An arginine on a helix of the target, glyoxylate reductase (NADP(+)) from rosids, offers a binder both a charged tip and a long aliphatic stem at the rim of a broad hydrophobic groove. Its partner here is a minibinder of 73 residues in three helices. All structures and binding outcomes are computed by a model, and none is measured.

Target sequence: MFIQPIVSGKRVGIVGLGRIGLEVAHRLEALECMVSYNSRKQKPFVPYPFYSTVLELATNTDVLVLCCSLNDQTRHMINKEVMLALGKGGVIVNVGRGALIDEKQLINCLMEGEIGGAGLDVFENEPLVDEHFFSLDNVVLSPHAGFSTLDSYLAICQLLGRNLEAFFSNNPLITPVI

Starting binder: HKTKEEKKKEKEELFKVAKSLVEKLAKRAGVKPDFILKVMKDILDEDPPEEGFLFVVIMLLIFFVMIIVKAKQ

Co-folded model of the target and the binder:
Amino acid sequence: MFIQPIVSGKRVGIVGLGRIGLEVAHRLEALECMVSYNSRKQKPFVPYPFYSTVLELATNTDVLVLCCSLNDQTRHMINKEVMLALGKGGVIVNVGRGALIDEKQLINCLMEGEIGGAGLDVFENEPLVDEHFFSLDNVVLSPHAGFSTLDSYLAICQLLGRNLEAFFSNNPLITPVI
Amino acid sequence: HKTKEEKKKEKEELFKVAKSLVEKLAKRAGVKPDFILKVMKDILDEDPPEEGFLFVVIMLLIFFVMIIVKAKQ
Repeated sequence: MFIQPIVSGKRVGIVGLGRIGLEVAHRLEALECMVSYNSRKQKPFVPYPFYSTVLELATNTDVLVLCCSLNDQTRHMINKEVMLALGKGGVIVNVGRGALIDEKQLINCLMEGEIGGAGLDVFENEPLVDEHFFSLDNVVLSPHAGFSTLDSYLAICQLLGRNLEAFFSNNPLITPVI
Repeated sequence: HKTKEEKKKEKEELFKVAKSLVEKLAKRAGVKPDFILKVMKDILDEDPPEEGFLFVVIMLLIFFVMIIVKAKQ
């Protein structure tokens, strides 16, 4: 018998409210999450609170979901300061571009317990995945989900299932295929 | 191009796989899966197959990571 919802009631901050980010916001709202966002400028007719910096967003959220474009202004915008503001129970999910996160700082914060965990679909130095991720038990790695076929989705679900099995059996997580 | 009926069958197969994963995760973690399964079903029913797949993966990543974090507390 399940006792508690795991996502419902969480504060989720979305970085980048384009088509992907807006759909994620809508679905999280359906899970009864409290959604807020950061983007280059506040968007009209959006019912979610806006924060003008990612630091302010992180301070006010439990989970950050990264959906924005990579450019000179967004490169490494998720750095140690942002991770510390998110806090020790905080979670980062990156489905945008790897270089949005300063990956060395992320690995250090995950190792030191300065954030709770991360779900990563993208990596800064693709196709290379930093080997330190494989020694962490608070990281979920998935194949690059940009492929949009049934076979690739089934492979992702199967890999996530194998990582679940490994996690609950105290085994190392399986390396994603990129 | 696949027919409308072929795409519907693919979405159903996809949902069955994702449902099995979510139910296993939720059971092992002692949490409720019902809302995320409903959201995933709605995504697959409403969105084009390509976008639906991406959103389902995003939701699974969020769910899986939150379970891992909870299990370590």

In the starting design, the binder's second helix rests V39 and I43 against that arginine, R27. The third helix fills the groove, running from the target's I20 and Y153 across a floor of strands that includes V91, V93 and V140. The first helix follows the target from L150 to F168. Each trial is compared with the reference, the best design so far, which is initially the starting binder.

Trial 1 combines L54F and F55L near the start of the third helix, and the pair outperforms the reference in silico. Position 54 lies against the target's I20 before and after, and position 55 stays with I20 and E23. Elsewhere, contacts from the binder's V39, M59 and M66 are lost. Moving the aromatic ring back by one position may fit this end of the groove better, but the contacts do not establish that, and neither substitution can be credited alone. Both are carried forward.

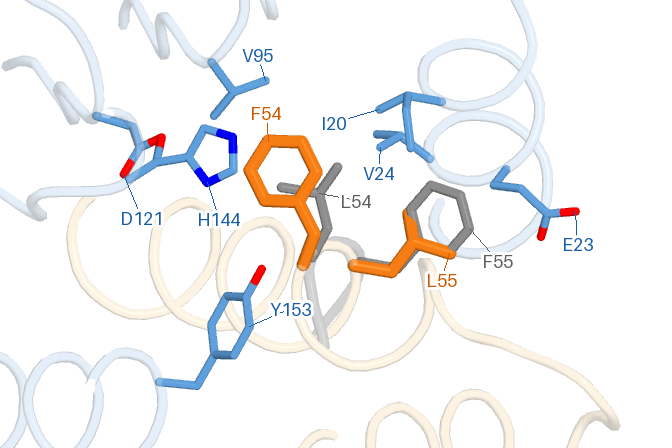
L54F and F55L near the target's I20, E23, V95 and Y153, with old side chains in gray, new ones in orange and target residues in blue. In every panel, a dashed line is a polar contact in that particular model; a bond that most other predictions lack is treated as absent in the text.

Trial 2 pairs L21W with V65H, and the predicted effect is strongly negative. In the reference, the binder's L21 meets the target's C157 from the first helix, while its V65 sits on the groove floor against V91, A118, G119 and V140. The variant cannot be placed reliably on the target. Burying a polar histidine in that floor is a plausible cause, although the bulky tryptophan may contribute. Neither is kept.

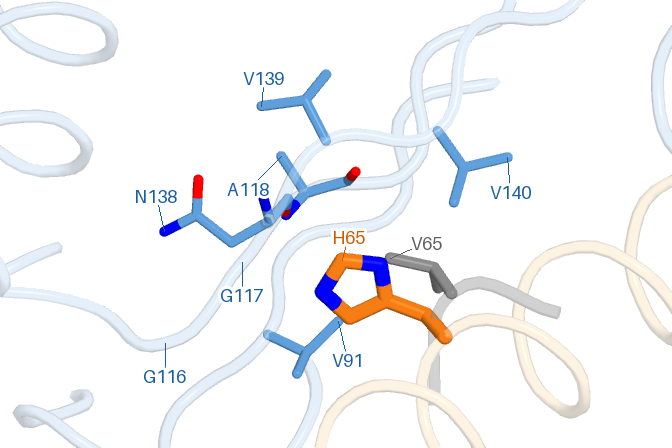
V65H among the target's V91, G117, A118 and V140.

In trial 3, I36F and V65L together are predicted to be neutral. Position 36, in the second helix, trades the target's I3 for L31. Leucine at 65 retains the valine's partners and adds the target's G117, while the binder's nearby I62 loses contacts with the strands. The floor apparently has room for a slightly larger aliphatic side chain, but the reference stays as it is.

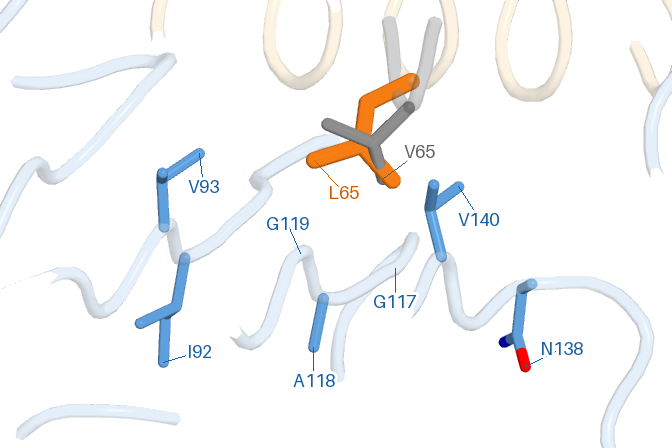
V65L with the target's V93, G117, A118, G119 and V140.

Trial 4 tests F53V, which is predicted to bind more weakly. The phenylalanine, early in the third helix, leans on the target's Y153, whereas valine finds no lasting partner. The binder also shifts, so that its L21 leaves the target's C157 and its L61 leaves G119 and V140. This suggests that the ring helps seat the whole binder, and F53 is retained.

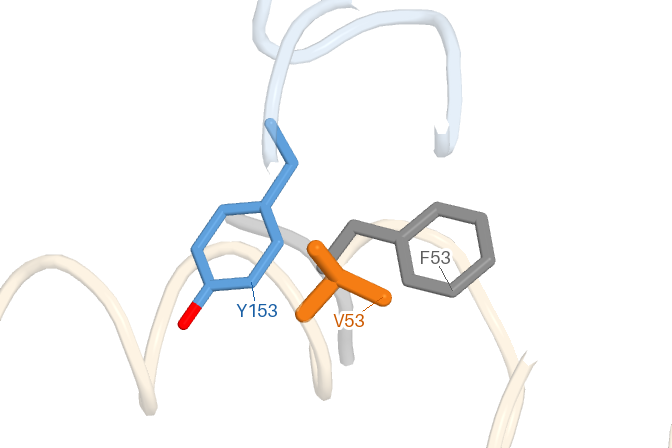
F53V beside the target's Y153.

Trial 5, L21E, performs about as well as the reference in silico. The side chain moves from the target's C157 to the more polar Q158. Farther away, the binder's D47 gains a salt bridge with the target's R27 but also approaches the like charge of E23. Position 21 seems exposed enough to accommodate a carboxylate, though the substitution is not adopted.

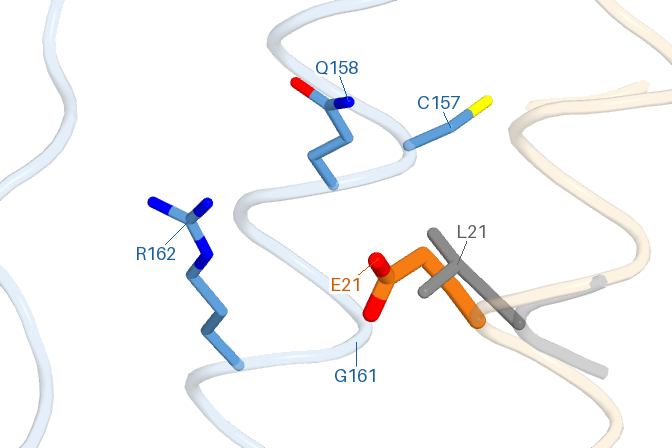
L21E near the target's C157, Q158, G161 and R162.

Trial 6 introduces D47N, and the predicted effect is strongly positive. In the current reference this aspartate, in the loop between the second and third helices, has no stable contact with the target. Asparagine only grazes the target's E23 and R27, so new packing hardly accounts for a gain this large. Charge is a more likely explanation: an amide of similar size could relieve repulsion between E23 and an acidic stretch of the binder. The variant becomes the reference.

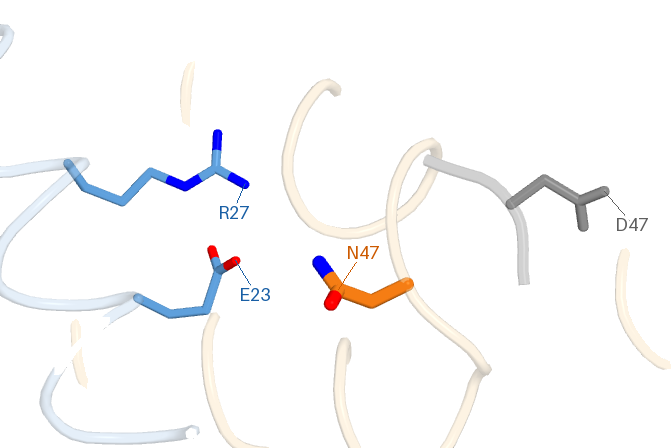
D47N by the target's E23 and R27, with the old binder superimposed on the new pose.

In trial 7, K32S is predicted to be neutral. The lysine, in the loop after the first helix, touches the target's F2 and forms a backbone hydrogen bond with M1. Serine keeps the F2 contact without the hydrogen bond. Neither that bond nor the positive charge appears essential, and the reference is unchanged.

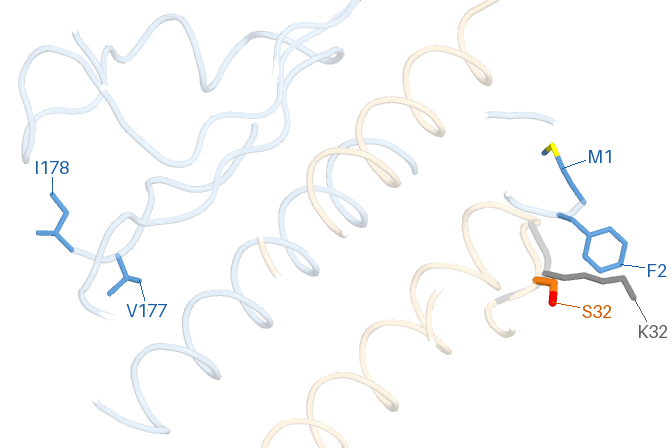
K32S with the target's M1, F2, V177 and I178.

Trial 8 makes the substitution A29S, with little predicted effect. At the end of the first helix, alanine rests against the target's F168, which serine merely brushes. A salt bridge between the binder's K24 and the target's E165 also disappears. These peripheral interactions seem to count for little, and alanine stays.

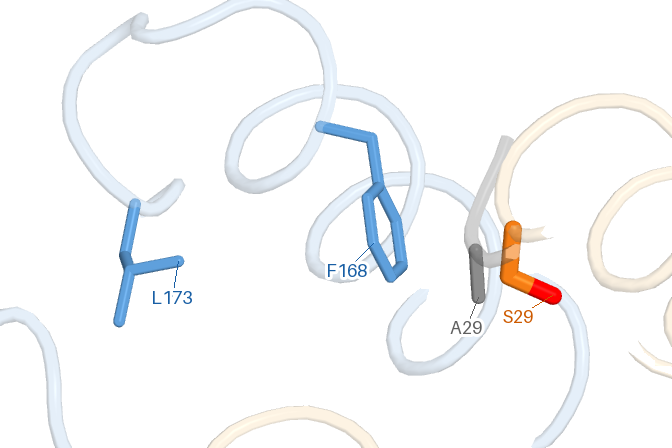
A29S next to the target's F168 and L173.

With F64M, trial 9 is predicted to bind about as tightly as the reference. The phenylalanine on the third helix contacts the target's L164, and the flexible methionine reaches V140 and L160 as well. Either nonpolar side chain appears to suit this patch, a reminder that touching more residues need not improve a design. F64 remains.

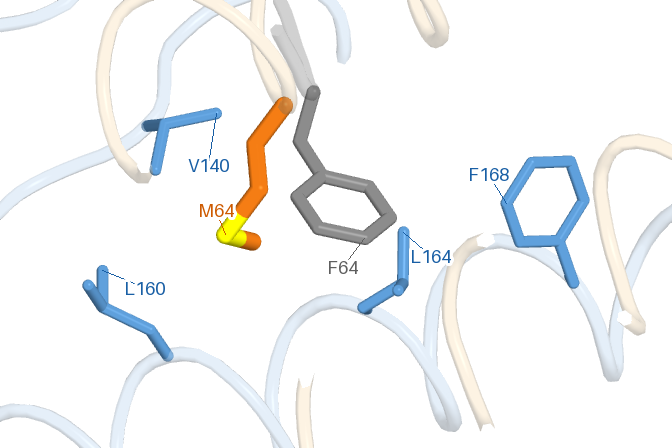
F64M among the target's V140, L160, L164 and F168.

Trial 10 combines F54H with L60R and underperforms by a wide margin in silico. In the reference, F54 occupies a pocket formed by the target's I20, V95, A145 and G146, while L60 makes only glancing contact with L160. The variant has no dependable modelled position on the target. Histidine may be too polar for the pocket, and arginine may disrupt the hydrophobic middle of the third helix, but the trial cannot separate these effects. Both substitutions are discarded.

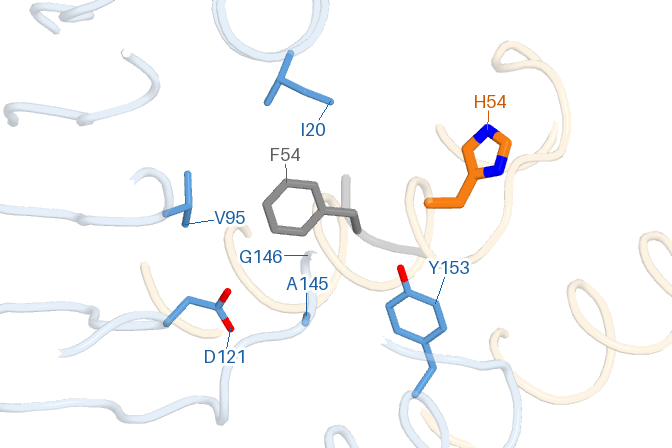
F54H with the target's I20, V95, A145 and G146, the variant being superimposed on the earlier design's pose.

In trial 11, V17W leaves predicted binding essentially unchanged. Valine on the first helix touches the target's L154 and C157, and tryptophan extends to Q158 too. At the same time, the binder's E13 and L14 lose contact with L154. The large ring may simply gain what its neighbors give up, and it is not carried forward.

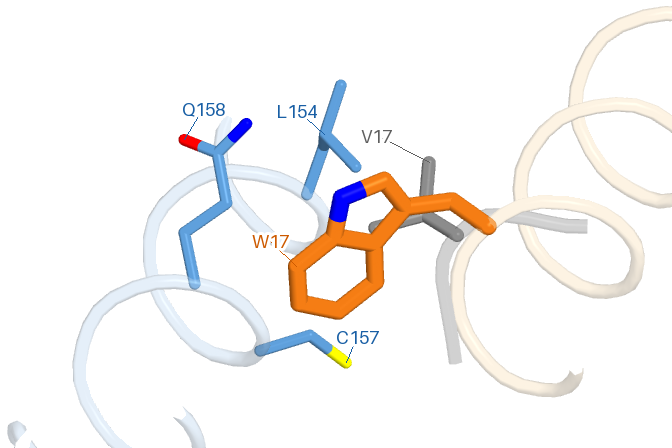
V17W alongside the target's L154, C157 and Q158.

Trial 12 tests R28M, which is predicted to be neutral. Near the end of the first helix, arginine lies against the target's F168. Methionine preserves this contact and also touches E165. A long aliphatic stretch seems sufficient here, with or without a charged tip, and the reference keeps its arginine.

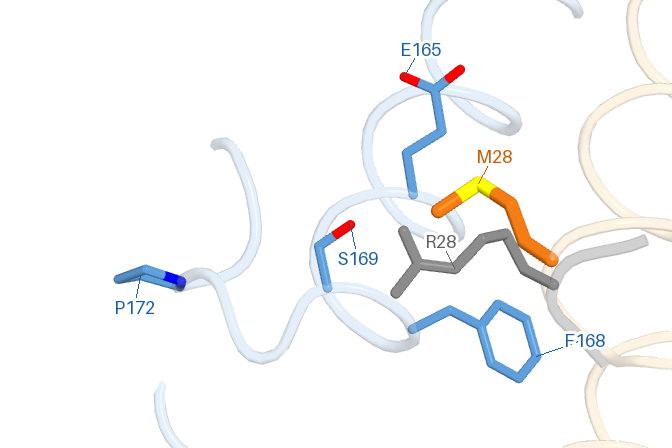
R28M near the target's E165, F168 and S169.

Trial 13 joins G30R and V31W, and the pair roughly matches the reference in silico. Both lie in the loop after the first helix. The glycine's backbone hydrogen bond to the target's M1 gives way to a faint contact from arginine, while position 31 moves from M1 and I3 to I6. As with K32S, the target's amino-terminal segment appears to accept several arrangements. Neither substitution is kept.

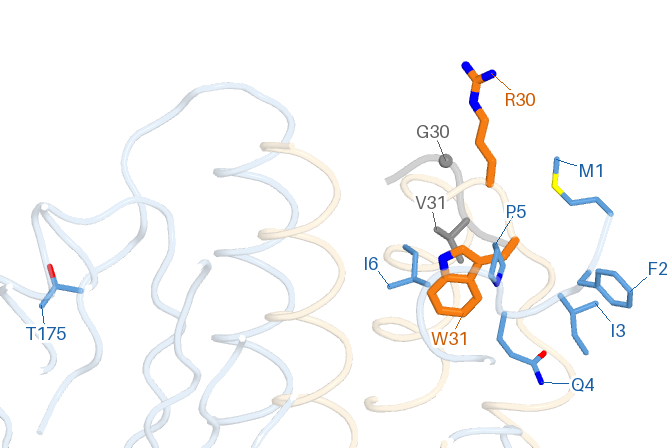
G30R and V31W beside the target's M1, I3, P5 and I6.

In trial 14, F35K is predicted to be beneficial. The phenylalanine on the second helix contacts the target's I3, Q4 and L31, whereas lysine forms a salt bridge with E32. The binder's third helix also gains contacts, with F63 reaching the target's I6, M66 reaching V91 and K70 reaching Q4. The advantage may come from pairing charges at the rim, from letting the target's amino-terminal segment settle against the third helix, or from both. K35 enters the reference.

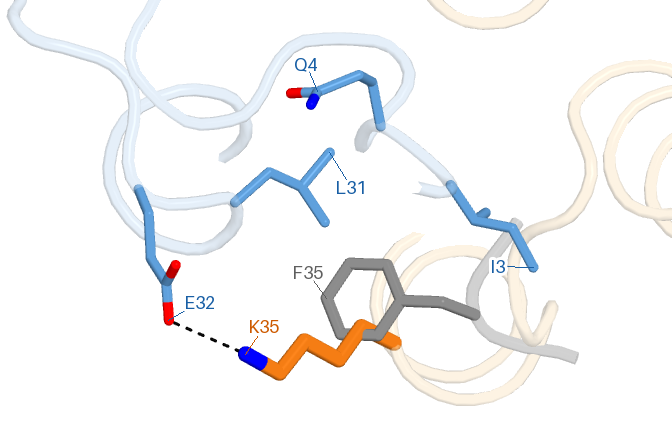
F35K with the target's I3, Q4, L31 and E32.

Trial 15 makes I43L and I67M together, and the predicted effect is negligible. Position 43 still lies along the target's R27, and position 67, in the third helix, still touches I6 and F168. The binder's L61 loses its contact with S142. These conservative exchanges presumably preserve the nonpolar surface that both sites use, and the isoleucines remain.

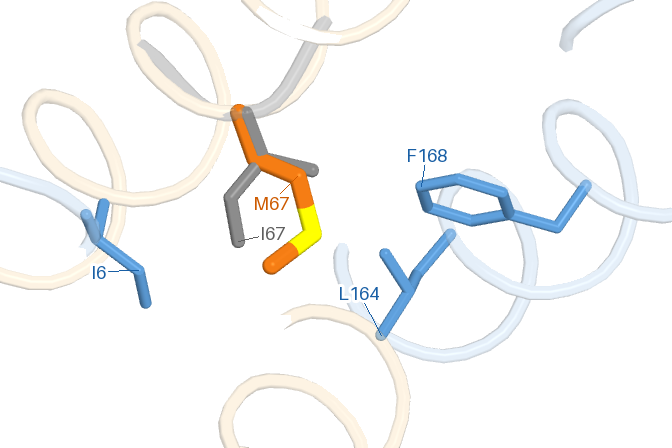
I67M among the target's I6, L164 and F168.

Trial 16 applies L21E to the current reference, and it is again predicted to be neutral. Here leucine contacts the target's L160, while glutamate lies against C157 and Q158, with small adjustments at the binder's V17, L60 and F64. The same result in two backgrounds strengthens the inference that position 21 need not be hydrophobic. The reference stands.

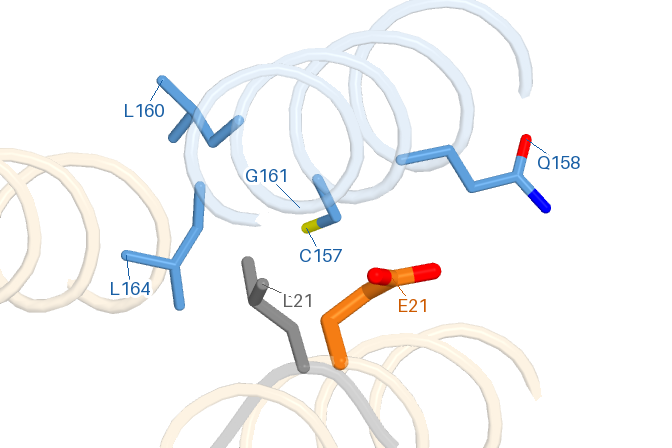
L21E alongside the target's C157, Q158, L160 and L164.

Trial 17 couples I43Y with E51D, and the variant is predicted to bind much more weakly. Tyrosine keeps the isoleucine's contact with the target's R27 and adds E23. At the start of the third helix, aspartate preserves the glutamate's salt bridge to the target's R19 but loses the packing against it. The binder's L55 also moves off the target's I20 toward V24 and R27. Crowding by tyrosine or the shorter reach of aspartate could be unsettling this end of the interface, though neither is tested alone. Both are rejected.

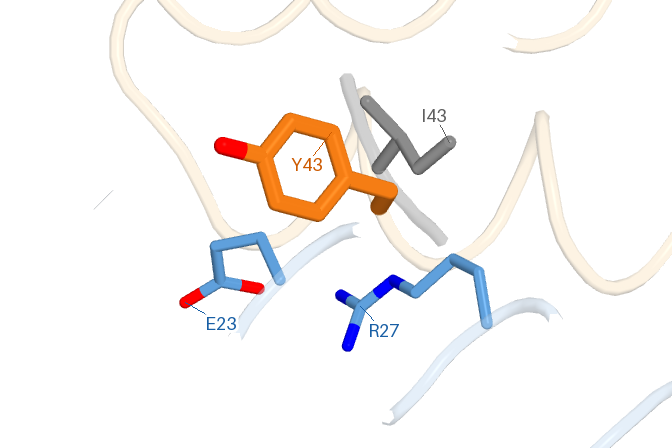
I43Y beside the target's E23 and R27.

In trial 18, F63Y performs on a par with the reference in silico. Phenylalanine on the third helix touches the target's I6, V7 and L31, and tyrosine retains only I6. The binder's I36 picks up L31, which may compensate. The added hydroxyl seems tolerated, but F63 is kept.

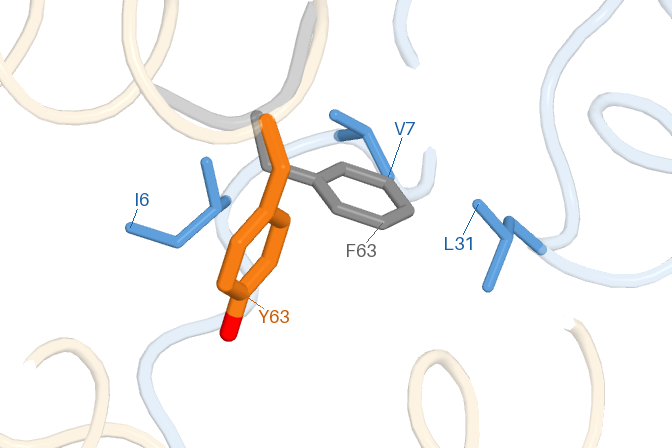
F63Y with the target's I6, V7 and L31.

The best design overall is the reference from trial 14, carrying F35K, D47N, L54F and F55L. It far outperforms the starting binder in silico, and its interface is modelled with confidence.

Final binder: HKTKEEKKKEKEELFKVAKSLVEKLAKRAGVKPDKILKVMKDILDENPPEEGFFLVVIMLLIFFVMIIVKAKQ

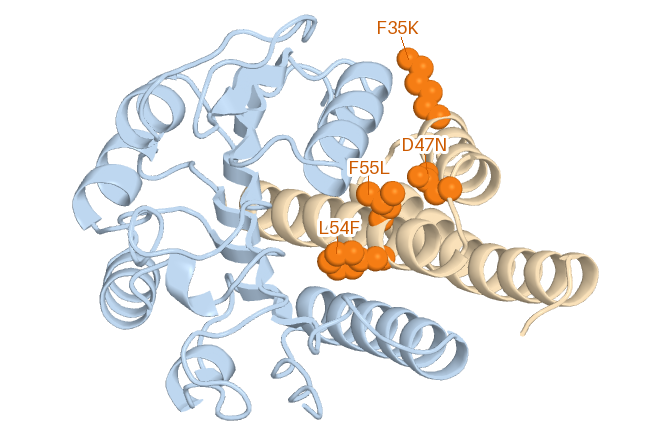
The whole final complex, with the target in pale blue, the binder in pale orange and the side chains of F35K, D47N, L54F and F55L as orange spheres.

Against this target, the predictions favor a long hydrophobic helix laid in the groove. At one end, they prefer phenylalanine to valine at binder position 53, against the target's Y153, and they favor the combination of F54 and L55 around I20. Along the groove, the binder's V57, I58, L61, I62, V65, M66, I68 and V69 supply nonpolar packing, although most are supported by modelled contacts alone. Positions 63, 64, 65 and 67 accept side chains of similar character with no clear gain.

At the rim, the predictions favor attention to charge: a lysine at binder position 35 facing the target's E32, and a neutral amide in place of an acid at 47, near E23 and R27. The best design also keeps an aliphatic side chain at 43 and a glutamate at 46 against the target's R27, with another glutamate at 51 against R19. The tested positions on the first helix and the following loop mostly tolerate change without offering improvement.

The predictions argue against shrinking F53. They also caution against polar or charged side chains at binder positions 54, 60 and 65, and against a bulky ring at 43 combined with a shorter acid at 51. Those warnings come from paired substitutions, so the share of each position remains uncertain.